# Tuning an antibody Fv against a DUF6318 domain

This site asks a binder to cover hydrophobic side chains while accommodating the charged and polar groups around them, many of them acidic. Burying nonpolar surface generally pays, but burying a carboxylate or amide without a partner is costly. The target is a DUF6318 domain-containing protein from Cellulosimicrobium, and the binder is an antibody Fv.

Target sequence: MERDDAEGAAAAAEYFLELYPYVMATGDTADWEAMSHSQCDTCSDFLEQARTISLRDDVFSGGTVAATVDEPGRYVRDEATGLQPLDLTFEQEPISIVDRDGAEVFSTSMESDTRRVEMGTLDGEWIVVTIGEIPS

Starting Fv: VH: DVQLQESGPSLVKPSQTLSLTCSVTGDSIRSDAWSWIRKFPGNRLEYMGYVFNMLAIHYNPSLKSRISITRDTSKNQYYLDLNSVTTEDTATYYCANYPLEYWGQGTLVTVSA VL: DIVLTQSPATLSVTPGNSVSLSCRASQSVSNKLHWYQQKSHESPRLLIKAATTLESGIPSRFSGSGSGTDFTLSINSVETEDFGMYFCQQSSTLPFTFGGGTKLEIK

Backbone model:
Amino acid sequence: MERDDAEGAAAAAEYFLELYPYVMATGDTADWEAMSHSQCDTCSDFLEQARTISLRDDVFSGGTVAATVDEPGRYVRDEATGLQPLDLTFEQEPISIVDRDGAEVFSTSMESDTRRVEMGTLDGEWIVVTIGEIPS
Amino acid sequence: DVQLQESGPSLVKPSQTLSLTCSVTGDSIRSDAWSWIRKFPGNRLEYMGYVFNMLAIHYNPSLKSRISITRDTSKNQYYLDLNSVTTEDTATYYCANYPLEYWGQGTLVTVSA
Amino acid sequence: DIVLTQSPATLSVTPGNSVSLSCRASQSVSNKLHWYQQKSHESPRLLIKAATTLESGIPSRFSGSGSGTDFTLSINSVETEDFGMYFCQQSSTLPFTFGGGTKLEIK
């Protein structure tokens, strides 16, 4: 139960997103599932996508994520829900997905963006409850 | 047998939000990203953006402050929201997979007072 | 944004003759140039992907050539079903962009 504050929530959120390219490239979803709330729609979307890529024998490459929550201590846990909101900034290297015939079916360029992550706890561990775009 | 079908209103008033749904049916789709495209009167096509997942979303910069593209894996659907519309947003709207290989039939949306 | 300039804007042809449609990009798109046909009240139909690759189910009278900035769609022995609009589209740089189209019509 070491980091049950905003710093611990931030570290868990950063780790979750940084696992993304590994999960997508390998289809090894176990650690990601363990960090996902059962009602996290975004988490389910990530898991289904990784499984689909693996089942199709597509090749996912690139997509390394560097994620950071600036000044985690400025975020306050919501008393009504118990969730810890965080704004997470990330940079992601280009993604490439090539199908079994060698055709590129998806690719990106270097991206930088911010997402709102809501973190909860389960059995003393931080888990991801929602990931969403920042309201404008 | 992948099929895409747009649904939503055909008439929207200025300043309102245009909301469309794309329903995908059939076997697995090889592309993991989903696009919205529109065709203006006069045959001009504009790529609006795509959603791959919550980390990899692209919006055409001309629309970035007004556009949202989301997906719901459990319903096999994805969505377009375009805020603060004007008559210049009158167009036929298409959903398509990322490489624009499979297209829906298109839906005409008219923005009129 | 990468501008795709298609020429001619309108091309009149007698069925049985061959035609070429041009698409020029404002900067290199490598081979990431695709060709579409759109008939009235229909969705665009992918003909050629990656400049030269004929899409499954498209008649062999269609072919594509070029790379970098200059691209051509060729139709050998035009058939009556080929009349309609033709668009090029680049996928090299976001946002993806389309050309203004060439209308292929009966002479």
């Amino acid at each position: 139960m070491e980091r049950d504050d905003a710093e611990g929530a931030a570290a868990a959120a950063e780790y979750f997103l940084e696992l993304y390219p590994y999960v997508m490239a390998t289809g090894d979803t176990a650690d990601w599932e363990a960090m996902s709330h059962s009602q996290c729609d975004t988490c389910s979307d990530f898991l289904e996508q990784a499984r689909t890529i693996s089942l199709r024998d597509d090749v996912f490459s690139g997509g390394t994520v560097a994620a950071t929550v600036d000044e985690p201590g400025r975020y306050v846990r919501d008393e009504a829900t118990g969730l810890q909101p965080l704004d997470l900034t990330f940079e992601q290297e280009p993604i490439s997905i090539v199908d079994r015939d060698g055709a590129e079916v998806f690719s990106t360029s270097m991206e930088s963006d911010t997402r709102r992550v809501e973190m909860g706890t389960l059995d003393g561990e931080w888990i991801v409850v929602t990931i969403g775009e920042i309201p404008s | 047998d992948v099929q895409l079908q747009e649904s939503g209103p055909s008439l929207v008033k200025p300043s309102q939000t245009l909301s469309l749904t794309c329903s995908v049916t059939g076997d697995s789709i090889r592309s993991d990203a989903w696009s919205w495209i529109r065709k203006f009167p006069g045959n001009r096509l504009e790529y609006m953006g795509y959603v791959f997942n919550m980390l990899a979303i692209h919006y055409n910069p001309s629309l970035k402050s007004r556009i949202s593209i989301t997906r719901d894996t459990s319903k096999n659907q994805y969505y377009l929201d375009l805020n603060s519309v004007t008559t210049e947003d009158t167009a036929t709207y298409y959903c398509a997979n990322y490489p624009l290989e499979y297209w829906g039939q298109g839906t005409l949306v008219t923005v009129s007072a | 944004d990468i501008v795709l300039t298609q020429s001619p804007a309108t091309l009149s042809v007698t069925p049985g003759n061959s035609v070429s449609l041009s698409c020029r990009a404002s900067q290199s798109v490598s081979n990431k140039l695709h060709w579409y046909q759109q008939k009235s009240h229909e969705s665009p139909r992918l003909l050629i992907k990656a400049a030269t690759t004929l899409e499954s189910g498209i008649p062999s009278r269609f072919s594509g050539s070029g790379s970098g900035t200059d691209f051509t769609l060729s139709i050998n022995s035009v058939e009556t079903e080929d009349f309609g609009m033709y668009f090029c589209q680049q996928s090299s740089t976001l946002p993806f962009t389309f050309g203004g189209g060439t209308k292929l019509e009966i002479k």

Every structure here is predicted, and every effect on binding is a model's judgment of the interface rather than a measurement. HC and LC mark the binder's heavy and light chains, numbered sequentially rather than by an antibody scheme. Each round is compared with the working design, meaning the best one so far.

## Round 1: HC R30L

HC Arg30, in CDR-H1, forms a salt bridge with target Asp99. Per the model, replacing it with leucine probably leaves recognition of the target intact.

The leucine rests against target Glu48 and Gln49, while the salt bridges from HC Asp32 to target Arg56 and HC Arg71 to target Asp45 disappear. New packing may offset the lost charge pairing. The mutation is not kept.

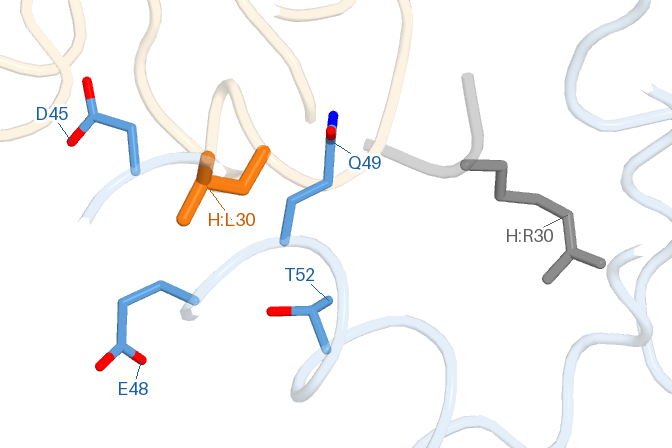
HC R30L near target Glu48, Gln49 and Thr52, with the old side chain overlaid in gray, the new one orange and target residues blue. Throughout, dashed lines are the polar contacts of just the one model drawn; the text counts only contacts that most of the models share.

## Round 2: HC A33M

HC Ala33, also in CDR-H1, touches target Phe106. With methionine here, the predicted association seems to deteriorate.

Methionine still reaches that ring, but HC Phe52 loses target Met24 and Ile97, and HC Met54 loses target Phe46. The added bulk probably unsettles neighboring CDR-H2, and alanine stays.

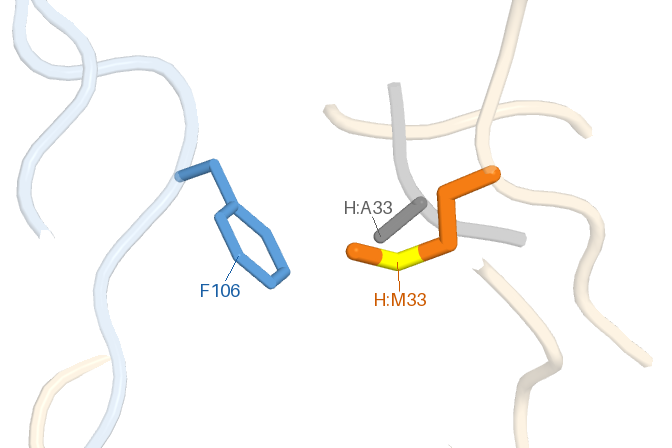
HC A33M beside target Phe106.

## Round 3: HC N53T

HC Asn53, in CDR-H2, hydrogen-bonds to target Tyr20 and Gln49 and lies against target Phe46. If N53T is tested, it is predicted to come out far behind the working design.

Threonine retains target Tyr20 and Phe46 but loses the bond to Gln49. Its shorter, branched side chain probably cannot span the polar partners. Asparagine stays.

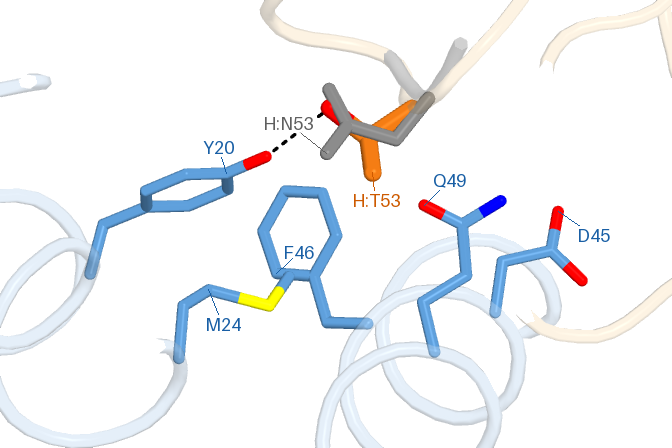
HC N53T with target Tyr20, Phe46 and Gln49.

## Round 4: HC S31W/F52L/Y98W

HC Ser31 in CDR-H1 only grazes target Arg56. HC Phe52 in CDR-H2 contacts target Met24, Gln49, Ile97 and Phe106. HC Tyr98 in CDR-H3 meets target Phe106 and hydrogen-bonds to the backbone of target Ser107. For S31W/F52L/Y98W, the model expects binding to hold.

HC Trp31 reaches target Glu48 and Thr52, and HC Trp98 covers target Glu104 through Ser107. HC Leu52 keeps a backbone hydrogen bond to target Gln49 but gives up Met24 and Ile97. Gains and losses may cancel, though the individual effects cannot be separated. None is carried forward.

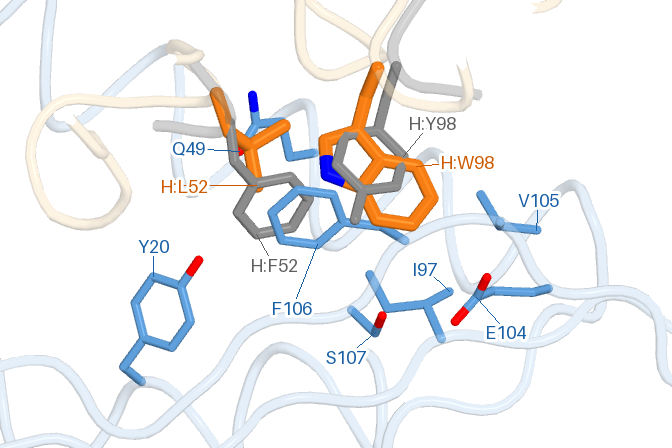
HC F52L and Y98W with target Gln49, Ile97 and Glu104 through Ser107.

## Round 5: HC F52I

HC Phe52, which spans target helix residues Met24 and Gln49 and strand residues Ile97 and Phe106, becomes isoleucine. The binder's predicted hold on the target loosens sharply.

The model cannot place this variant reliably, so there are no new contacts to interpret. Since leucine is tolerated in round 4, branching next to the backbone may be the trouble, although the tryptophans there could mask a cost. Phenylalanine stays.

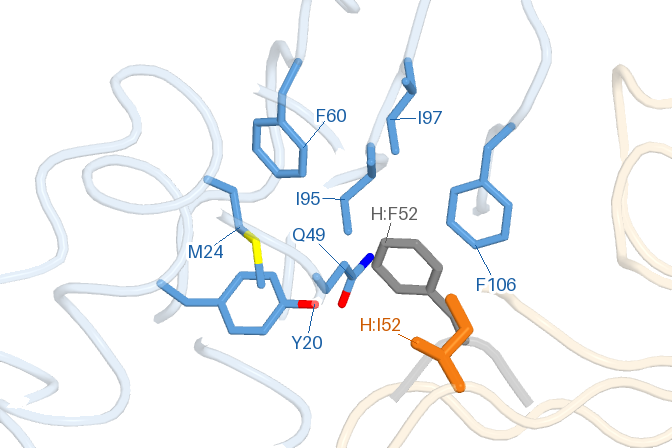
HC F52I with target Met24, Gln49, Ile97 and Phe106.

## Round 6: HC R30K

Lysine replaces HC Arg30, the partner of target Asp99. The binder is predicted to bind the target about as before.

The lysine pairs with target Glu48 instead, suggesting that a flexible cation has a choice of acidic partners here. The working design keeps arginine.

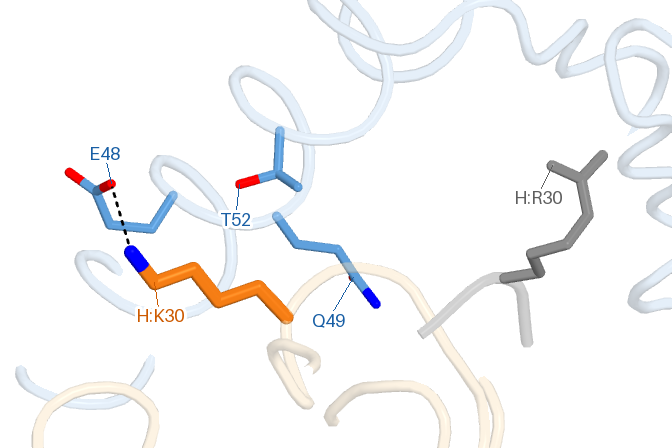
HC R30K, with the old side chain overlaid, near target Glu48, Gln49 and Thr52.

## Round 7: HC Y50I

HC Tyr50, in CDR-H2, leans on target Phe106. Per the model, Y50I probably impairs recognition of the target.

Isoleucine still touches that ring, but HC Phe52 loses target Met24 and HC Tyr59 loses its packing against target Glu133. A broad aromatic side chain may support this region better than a compact aliphatic one. Tyrosine stays.

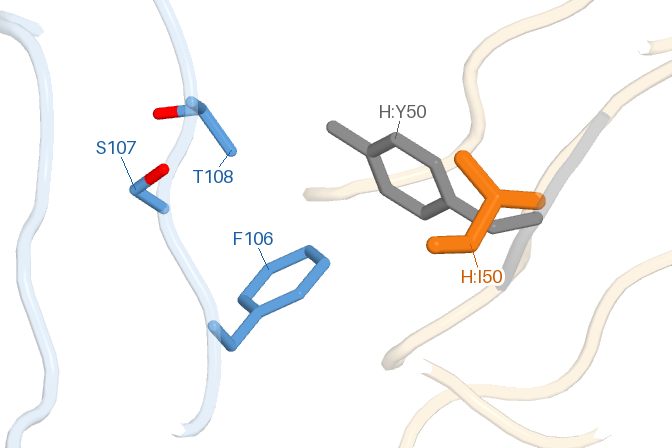
HC Y50I with target Phe106, Ser107 and Thr108.

## Round 8: HC N53D

HC Asn53, hydrogen-bonded to target Tyr20 and Gln49, becomes aspartate. With N53D, the modelled association seems to hold.

Aspartate preserves those side-chain bonds and the contact with target Phe46. Set beside threonine, this suggests that shape and reach matter more here than neutrality. The working design is unchanged.

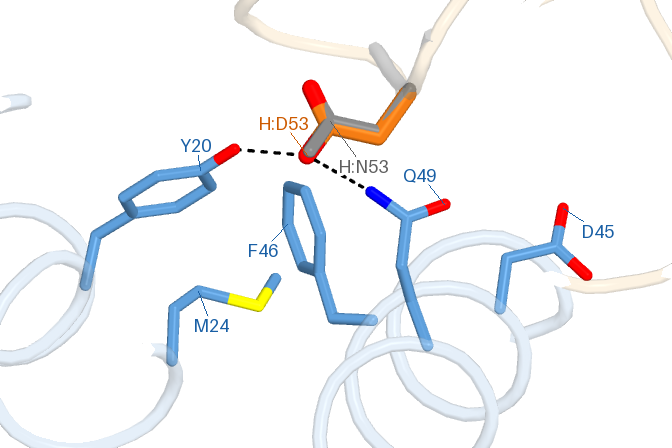
HC N53D with target Tyr20, Phe46 and Gln49.

## Round 9: HC M54I

HC Met54, in CDR-H2, sits among target Thr42, Phe46, Arg115, Ile131 and Gly132, with a backbone hydrogen bond to that arginine. If M54I is tested, the prediction is that it comes out ahead of the working design.

Isoleucine has the same partners, so its contacts alone do not explain the gain. A less flexible side chain may fill the pocket at a lower entropic cost. Elsewhere, HC Arg30 pairs with target Asp45 and HC Ala56 reaches target Phe106. M54I joins the working design.

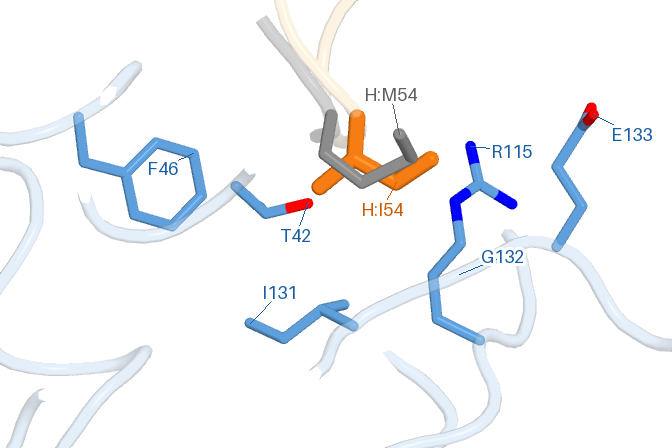
HC M54I among target Thr42, Phe46, Arg115, Ile131 and Gly132.

## Round 10: HC Y50K

HC Tyr50, the aromatic neighbor of target Phe106, becomes lysine. For Y50K, the model expects binding to fall.

Lysine touches target Phe106, forms a salt bridge with Glu104 and bonds to the Ser107 backbone. Meanwhile, HC Tyr98 loses its own bond to that backbone, and HC Ile54 loses target Thr42. The new polar contacts probably cannot repay removing the ring and partly desolvating a charge. Tyrosine again stays.

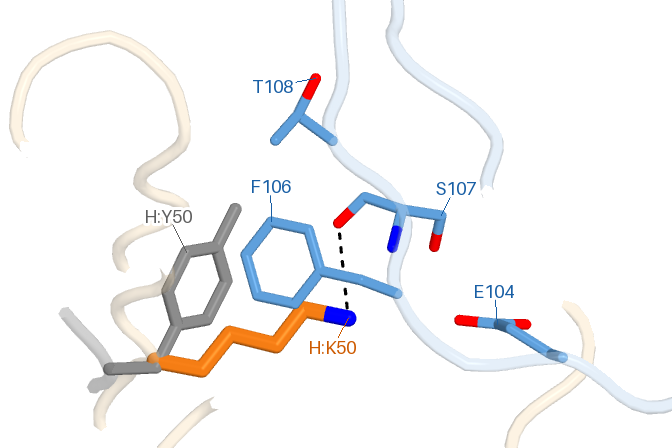
HC Y50K with target Glu104, Phe106 and Ser107.

## Round 11: HC A56N

HC Ala56, in CDR-H2, now lies against target Phe106. With A56N, the binder's computed hold on the target is essentially unchanged.

Asparagine trades that contact for hydrogen bonds to target Tyr20 and Gln92. These may only just compensate for the bonds to water they replace. The mutation is not adopted in this round.

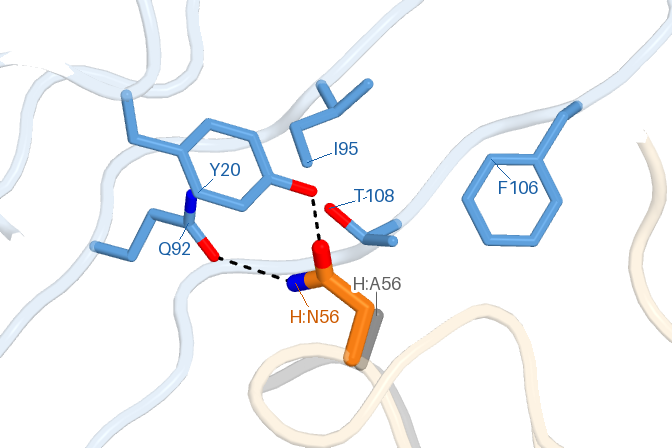
HC A56N with target Tyr20, Gln92 and Phe106.

## Round 12: HC Y98F

HC Tyr98 contacts target Phe106 and bonds to the backbone of target Ser107. With its hydroxyl removed by Y98F, the binder is predicted to bind the target more readily.

Phenylalanine lies along target Val105, Phe106 and Ser107, and HC Asp27 gains a salt bridge with target Arg56. Ring packing is probably worth more on this strand than the hydrogen bond. Y98F is carried forward alongside M54I.

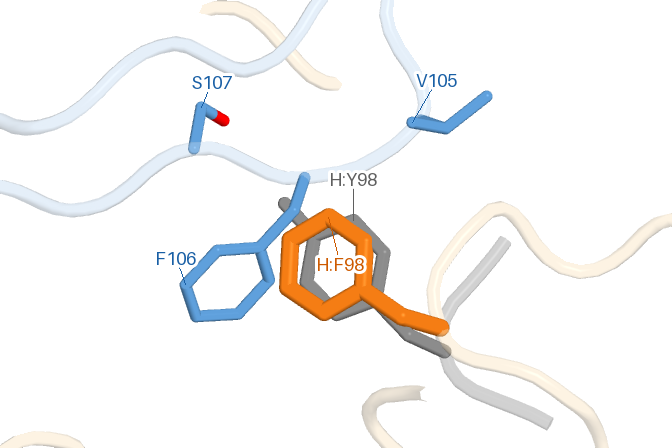
HC Y98F with target Val105, Phe106 and Ser107.

## Round 13: HC R30L

In the current working design, HC Arg30 forms salt bridges with target Asp41, Asp45 and Glu48, touches Ser44 and makes a backbone hydrogen bond to Gln49. Per the model, R30L on this background probably impairs recognition.

Leucine contacts target Glu48, Gln49 and Thr52 but cannot replace the ionic network, and LC Lys32 also loses its salt bridge with target Glu104. The same mutation is neutral in round 1, plausibly because arginine has less to lose there. It is not kept here.

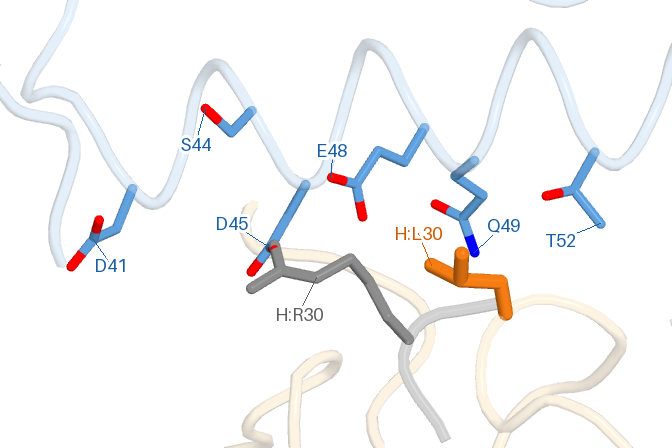
HC R30L with target Asp41, Asp45, Glu48, Gln49 and Thr52.

## Round 14: HC R30L/A56N/P99N

HC Arg30 engages the target's acidic helix, HC Ala56 touches target Phe106, and HC Pro99 in CDR-H3 only brushes target Glu104 and Val105. With R30L/A56N/P99N, the predicted association seems to improve.

HC Leu30 settles against target Glu48, Gln49 and Thr52, keeping the backbone bond to Gln49. HC Asn56 bonds to target Tyr20 and Gln92 while retaining Phe106, and HC Asn99 bonds to the backbone of target Glu104. Crediting P99N is tempting, but it is never tried alone, and A56N is tried alone only before Y98F. The gain belongs to the combination, and all three mutations are kept.

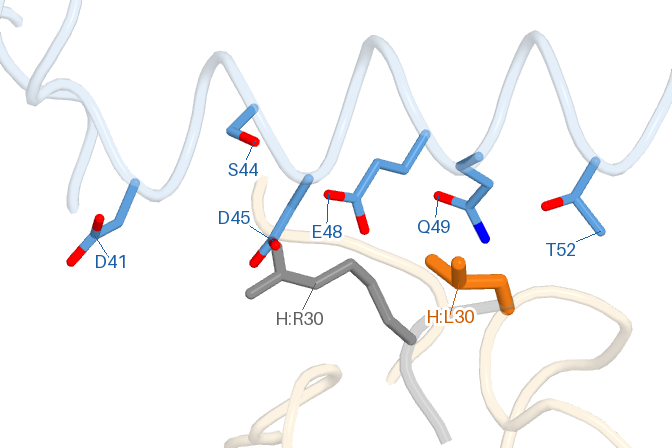
HC R30L in the triple mutant, with target Asp41, Ser44, Asp45, Glu48, Gln49 and Thr52.

## The resulting design: HC R30L/M54I/A56N/Y98F/P99N

The round 14 design is the best overall. It is predicted to bind far better than the starting Fv, and its interface is modelled with confidence.

Final Fv: VH: DVQLQESGPSLVKPSQTLSLTCSVTGDSILSDAWSWIRKFPGNRLEYMGYVFNILNIHYNPSLKSRISITRDTSKNQYYLDLNSVTTEDTATYYCANFNLEYWGQGTLVTVSA VL: DIVLTQSPATLSVTPGNSVSLSCRASQSVSNKLHWYQQKSHESPRLLIKAATTLESGIPSRFSGSGSGTDFTLSINSVETEDFGMYFCQQSSTLPFTFGGGTKLEIK

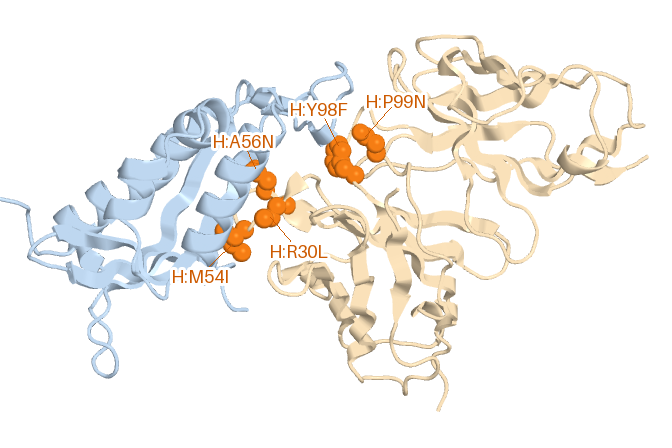
The whole complex, with the target pale blue, the binder pale orange and the HC R30L/M54I/A56N/Y98F/P99N side chains as orange spheres.

## What this target wants

The predictions favor an interface centered on CDR-H2. HC Ile54 and Leu55 supply aliphatic bulk around target Phe46, while HC position 53 needs the reach of asparagine or aspartate to link target Tyr20 and Gln49. Around target Phe106, they favor aromatic rings at HC Tyr50, Phe52 and Phe98, with a small residue at HC position 33.

HC position 30 depends on context. Arginine suits the acidic helix, while leucine is favored in company with HC Asn56 and Asn99, which add hydrogen bonds to the target.

The predictions argue against methionine at HC position 33, isoleucine or lysine at 50, isoleucine at 52 and threonine at 53. They also caution against giving up an aromatic ring beside target Phe106 merely to gain a salt bridge.